# Fitting a minibinder to an exonuclease domain

A tyrosine sits among leucines and charged residues on the first helix of our target, a bacterial exonuclease domain-containing protein. We explore this surface by making swaps in a 63-residue minibinder, comparing each design with the best so far, the current lead. All structures and binding effects here are computed estimates, untested by experiment.

Target sequence: MLDSLKREYNRKHLQDEDFAFLFAESPPNEVACVSCKTTSLDIKQAEILSIAAVIVKNSKIFTSQKLELLVKPQANGLEPPQAIKQFLQFIGSRPLVGYYLEFDVAVINKYVKTLLGIILPNRQIEVSGLYYDKKQSMIPQGNIDLRFDTLLRELDLPLLSGKDDAVNKALMTAIMYLKLQHIEKL

Starting binder: MNVKGMTLEQLKEFLREKAETATDDELYEIMDEIGLQEPYFTKEELKEAFHAFVDVVEERKAR

Structure prediction before any mutation:
Amino acid sequence: MLDSLKREYNRKHLQDEDFAFLFAESPPNEVACVSCKTTSLDIKQAEILSIAAVIVKNSKIFTSQKLELLVKPQANGLEPPQAIKQFLQFIGSRPLVGYYLEFDVAVINKYVKTLLGIILPNRQIEVSGLYYDKKQSMIPQGNIDLRFDTLLRELDLPLLSGKDDAVNKALMTAIMYLKLQHIEKL
Amino acid sequence: MNVKGMTLEQLKEFLREKAETATDDELYEIMDEIGLQEPYFTKEELKEAFHAFVDVVEERKAR
């Protein structure tokens, strides 16, 4: 009941019906893996520098379906409203996957609220939570390390050796997501 | 009070009462429990969000 009331509340605040698709039923077996770079770790102060997304469909990463947007004041960046509109059109109504996704969504929601009067209605899937659940079954009550590099190592993925940008993080997060969905044990 | 466990009619009655009586701190706690509080809300924005949610709840019909 409460979740449906919150969704109805959100939908009623939508200021541009061209974006009603955000509330559509999610396409089956599809997610958008999202990452962004920001100017600060404080949500109130943070501004988006870049935002990236990669589509995962039917357990495959679609590298032909990836988005990387640079946002002003970063050089060659789009104006924030245009970047957010393109991002929203790219992700659609898909569930979002990310690493510490709550932070990224909170920052993005500042822009979405200003632009459309709503917050992102998409379901959210946190890869560190998926990892935690599997690791906890093996090491109950242990101190579980949730750092990104630890997840990379534990899932037999290469450490990020090059540019630590939003696209690379979104891609590695997509790989983490797929591995965690198919692994019985770590 | 456990907002998440209320029936629709209990929620309507609760929100009608709190619309008239709640302090700013009580509104914050209610909206935080519902999940409609945002860290960047001013007190006025929180009040506006509360009353907008009350309107949604009042328009919902029982099955």

At the outset, the binder's only steady contact is I34 resting against target L2.

## The central loop and the binder's N-terminal end

Problem: Binder Y40, in the central loop, has no lasting contact with the target. Assess whether Y40T damages predicted binding.

Solution: It does, severely. The model finds no reliable placement for the binder, and the contacts do not explain why.

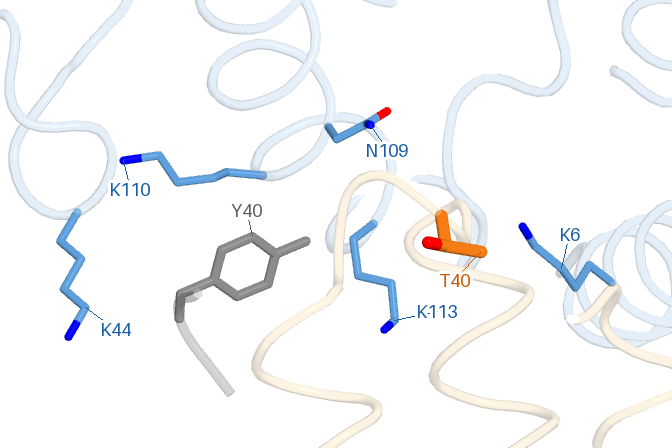
Y40T overlaid on the earlier pose near target K44, N109, K110 and K113, with the old side chain gray, the new one orange and target residues blue. The close-ups each come from a single predicted structure, whose polar contacts are dashed; the description keeps to bonds found in a majority of the models.

Problem: Binder V3, in the opening loop, and K12 and K18, on helix 1, make no steady target contacts. In the model, does V3L+K12L+K18Q tighten or loosen the complex?

Solution: It tightens the complex and becomes the current lead. Of the new residues, only L3 reaches the target, grazing L2. The binder shifts, however: its L11 meets target M1, E38 forms a salt bridge with K113, and R60 hydrogen-bonds to the S4 backbone. The new placement probably explains the gain, but no single swap can take the credit.

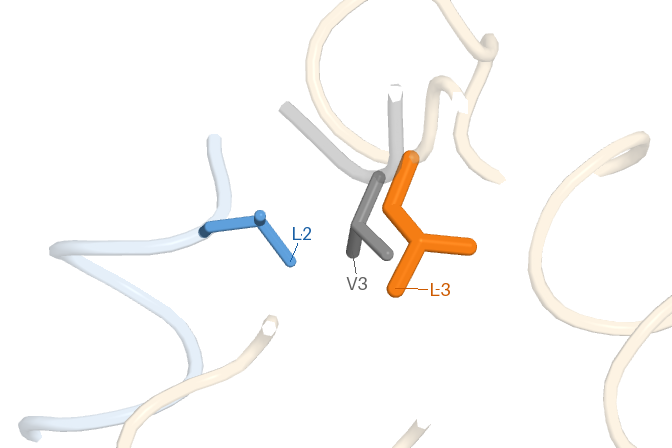
V3L beside target L2.

## Around the target's tyrosine

Problem: V56, on binder helix 3, lies against target E8 and Y9. For predicted binding, is V56F an upgrade or a downgrade?

Solution: A downgrade. The ring also reaches target L5 and K12, and binder Y40 meets K110. But binder I34 leaves K6, A52 leaves Y9, and the E38 salt bridge breaks. The extra bulk seems to buy local contact at the expense of the wider fit.

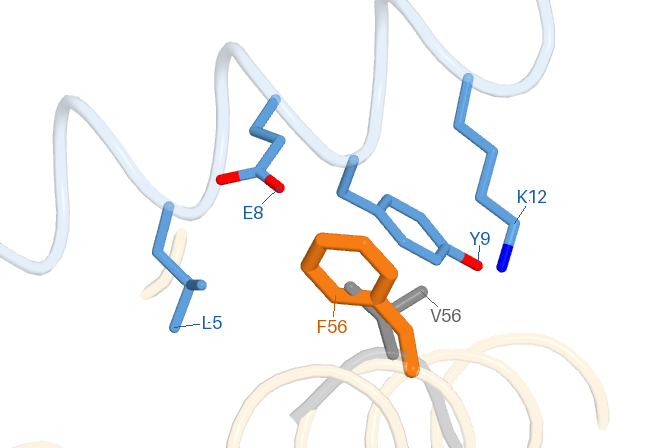
V56F with target L5, E8, Y9 and K12, the old binder overlaid on the new pose.

Problem: L36, in the binder's central loop, rests on target Y9. Is L36Q a predicted upgrade?

Solution: No, a steep downgrade. Glutamine finds no stable partner, and the binder adopts a different pose. A polar amide is probably a poor substitute for leucine's greasy surface against the aromatic ring.

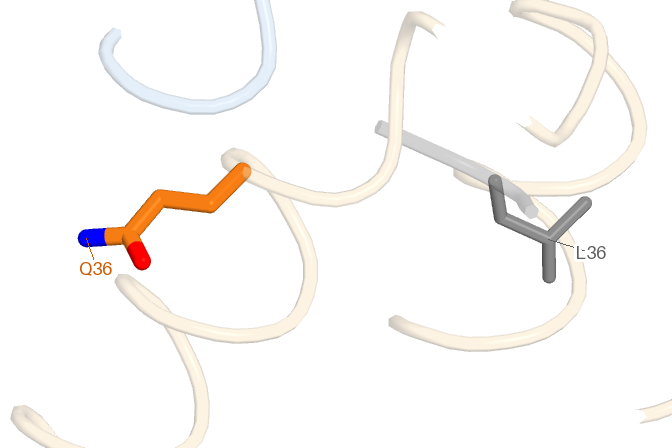
L36Q with the old binder overlaid on the new pose and no target residue near enough to draw.

Problem: A49, on binder helix 3, just brushes target Y9. Would replacing the current lead with the A49N variant improve modelled binding?

Solution: Yes, an improvement, and we keep it. Asparagine hydrogen-bonds to Y9, likely suiting the tyrosine's polar hydroxyl end. The binder's loop also resettles: the G35 backbone bonds to target K6 and Y40 meets I43 and K110, while the I34 contact with K6 and the E38 salt bridge disappear.

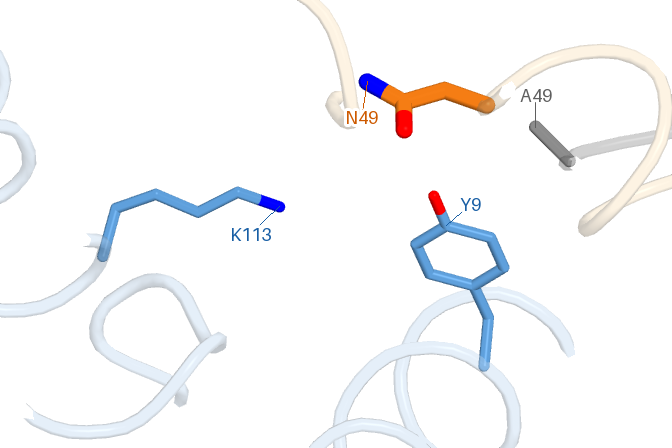
A49N with target Y9 and K113.

## Across the interface

Problem: Binder loop residue E38 now lightly touches target A106, N109 and I119. Assess whether E38S damages predicted binding.

Solution: It does; binding is expected to suffer. Serine holds no steady contact, perhaps because it is too short to reach the target from this loop arrangement.

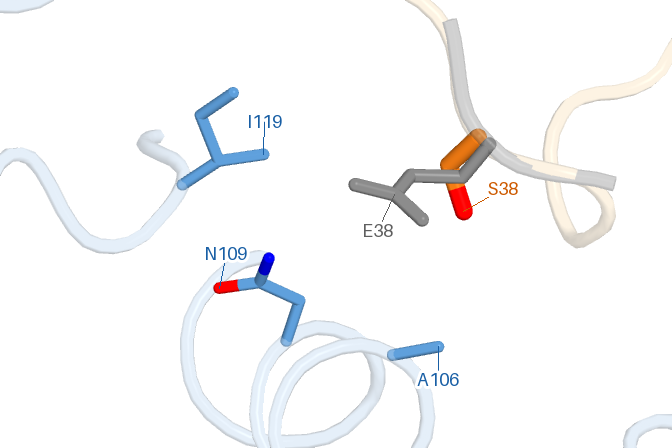
E38S with target A106, N109 and I119.

Problem: Binder N49 hydrogen-bonds to target Y9. In the model, does N49F tighten or loosen the complex?

Solution: It loosens it greatly, leaving no dependable pose. Phenylalanine cannot make that hydrogen bond, but neither could the earlier alanine, which was tolerated. Crowding is therefore the likelier culprit.

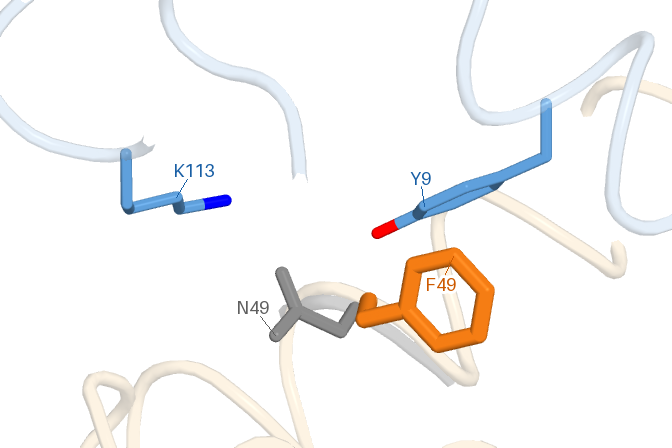
N49F overlaid on the earlier pose, with target Y9 and K113.

Problem: I34, on binder helix 2, sits against target L2. For predicted binding, is I34Y an upgrade or a downgrade?

Solution: A major downgrade. Tyrosine keeps the L2 contact, and its backbone bonds to target K6 in place of G35's. Yet binder Y40 loses I43 and A52 loses Y9, suggesting that the larger ring nudges other parts of the binder out of position.

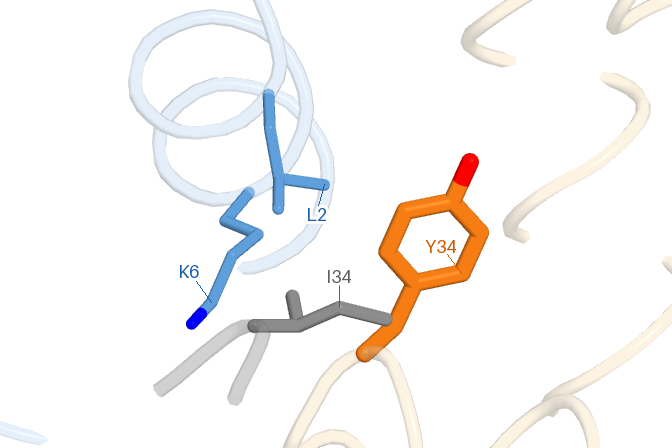
I34Y with target L2 and K6.

Problem: Binder loop residues T7 and P39 make glancing contacts, T7 with target M1 and P39 with I43 and K44. R60, on helix 3, lies along target S4 and L5, hydrogen-bonds to S4 and forms a salt bridge with E8. Is T7Y+P39Q+R60H a predicted upgrade?

Solution: No, a heavy downgrade. Y7 still only grazes M1, while Q39 brushes N109, K113 and I119. H60 touches L5 and hydrogen-bonds to E8, but loses S4 and the salt bridge. Binder Y40 moves from I43 and K110 to Y9 and N10. Losing arginine's reach and charge is a plausible cause, as is losing proline's stiffness, but this design cannot separate them.

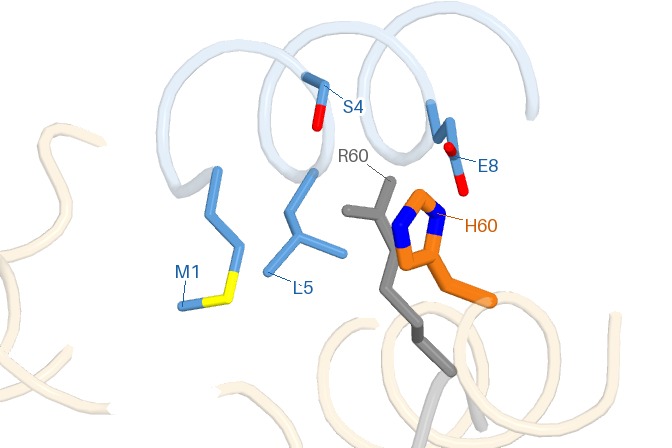
R60H with target M1, S4, L5 and E8.

Problem: A52, on binder helix 3, nestles against target Y9. Would moving to the A52W variant improve modelled binding?

Solution: No, a serious setback, with no trustworthy pose. A gap that fits alanine's methyl group probably has no room for tryptophan.

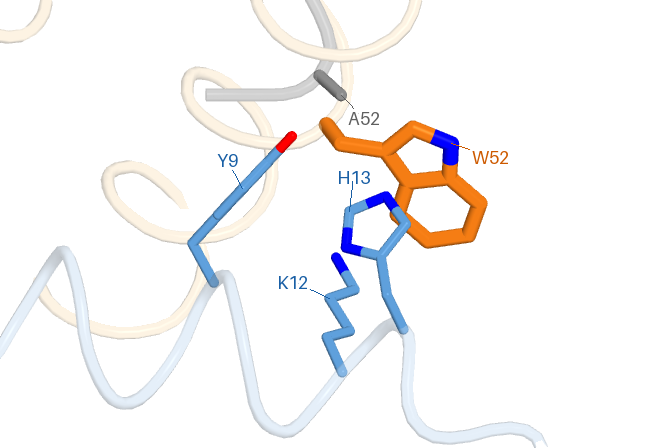
A52W with target Y9, K12 and H13.

## The loop facing target A106 and K110

Problem: In the current lead, binder Y40 leans on target I43 and K110 and hydrogen-bonds to the K110 backbone. Assess whether Y40T damages predicted binding here.

Solution: It doesn't; predicted binding improves, and the swap stays. Threonine fits against target K44 and K110, and binder E38 settles onto N109 and I119. The smaller residue may let the loop sit closer. The same swap fares badly in the starting binder, so its benefit evidently depends on the changes made since.

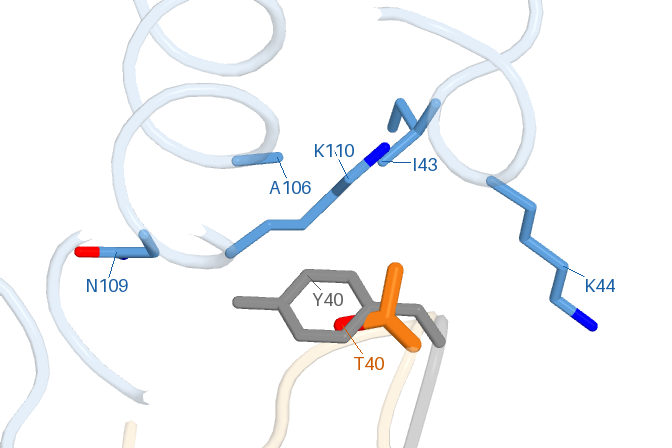
Y40T with target I43, K44, A106, N109 and K110.

Problem: Binder T40 rests against target K44 and K110. In the model, does T40D tighten or loosen the complex?

Solution: It loosens it. An acid near lysines looks promising, yet aspartate makes no lasting contact, and binder E38 loses N109. Threonine and tyrosine both offer nonpolar surface, which may suit the lysines' hydrocarbon stems better than a short, charged group does.

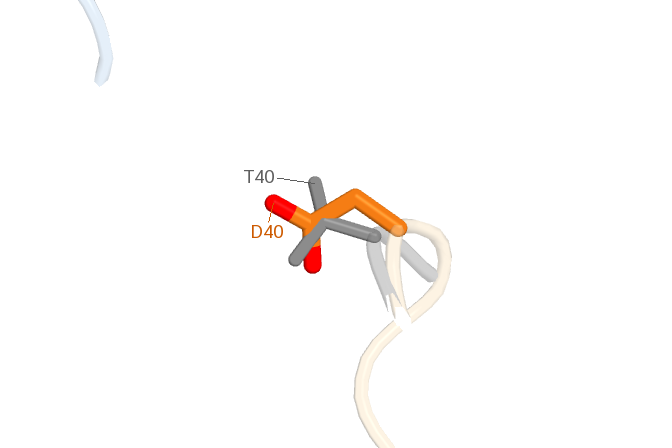
T40D with the old binder overlaid on the new pose and no target residue within drawing range.

Problem: Binder E38 now hydrogen-bonds to target N109 and lies against N109 and I119. For predicted binding, is E38S an upgrade or a downgrade in this setting?

Solution: An upgrade, and the new current lead. Serine only skims A106 and N109, but binder P39 moves from target I43 to A106, and F41 gains I119. Binder T40 gives up K44, and A52 leaves Y9. Only Y40T distinguishes this design from the earlier E38S attempt, so serine apparently helps once the smaller residue 40 lets the loop repack.

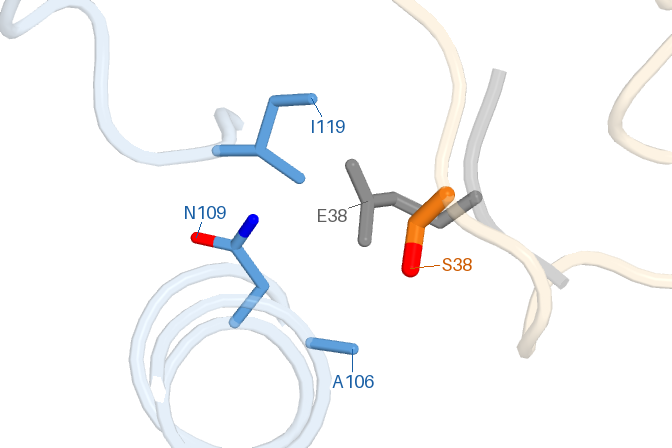
E38S beside target A106, N109 and I119.

Problem: Binder P39 sits on target A106. Is P39L a predicted upgrade?

Solution: No, a sharp downgrade. Leucine reaches target Y9, K113 and I118 instead, while binder T40 loses K110 and F41 loses I119. Proline's rigid ring probably holds the loop in the shape its neighbors need.

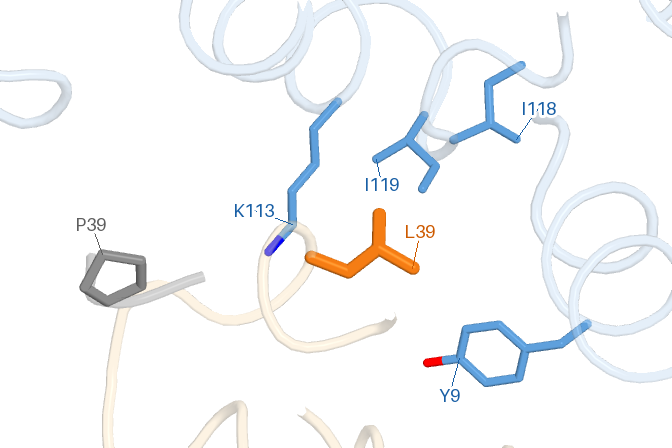
P39L with target Y9, K113, I118 and I119, the old binder overlaid on the new pose.

## Along the target's first helix

Problem: L8, on binder helix 1, contacts target M1 and L5. Would trading the current lead for the L8F variant improve modelled binding?

Solution: No, it is a lateral change, and leucine stays. Phenylalanine keeps M1 but loses L5. This edge of the interface seems to accept either hydrophobic side chain.

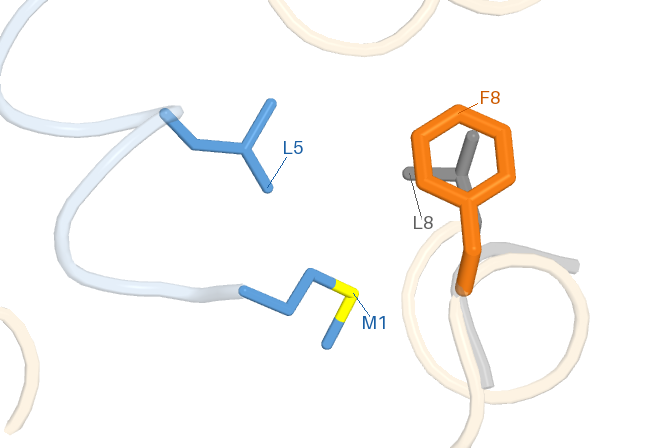
L8F with target M1 and L5.

Problem: Binder V56 now touches target Y9 alone. Assess whether V56F damages predicted binding with the loop remodelled.

Solution: It does; predicted binding weakens. The ring again spans target L5, E8, Y9 and K12, and binder I34 and A52 regain L2 and Y9. However, binder N49 loses its hydrogen bond to Y9, L8 leaves M1, and F41 leaves I119. As before, the bulk appears to disturb the fit elsewhere.

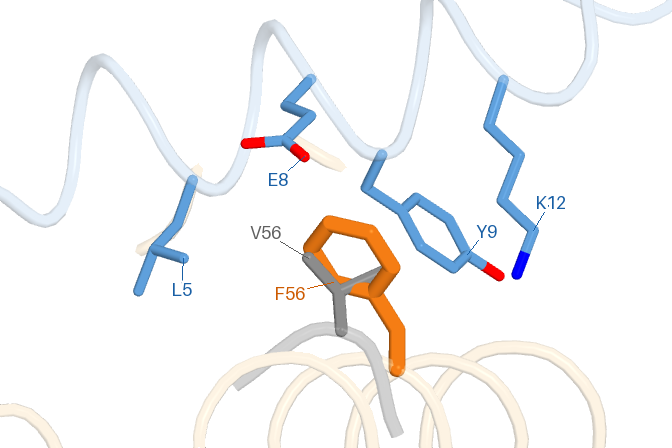
V56F beside target L5, E8, Y9 and K12.

## What this target wants

The best design carries V3L+K12L+K18Q+E38S+Y40T+A49N. It has a confidently modelled interface and is predicted to bind far better than the starting binder.

Final binder: MNLKGMTLEQLLEFLREQAETATDDELYEIMDEIGLQSPTFTKEELKENFHAFVDVVEERKAR

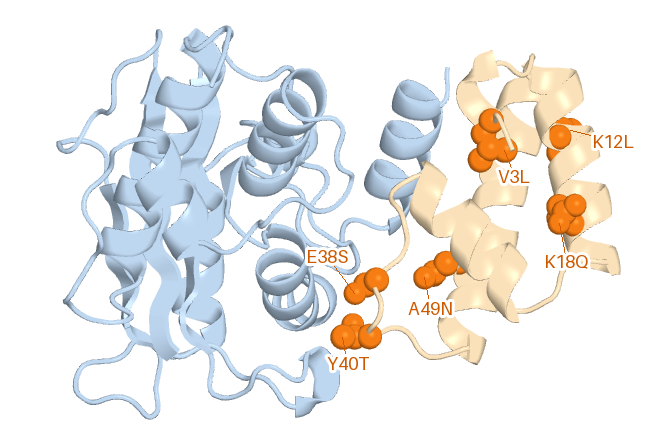
The final complex, with the target pale blue, the binder pale orange and side chains changed from the start as orange spheres.

The predictions favor a hydrophobic cover for the target's first helix. Binder L36, F53 and V56 surround target Y9, with a small polar residue, N49, supplying a hydrogen bond. Binder L8, F53 and V57 cover target L5, while L8 and L11 meet M1.

Charged residues border this patch. Binder R60 hydrogen-bonds to target S4, R60 and R63 pair with target E8, and E59 pairs with target K12, although none is tested alone.

In the central loop, the models prefer binder P39 on target A106, T40 on K110, and F41 on K113 and I119, with serine at binder position 38 only alongside T40.

They disfavor large aromatics at binder positions 34, 49, 52 and 56, glutamine at 36, leucine at 39 and aspartate at 40. Above all, they favor swaps that preserve the overall fit over those that simply touch more of the target.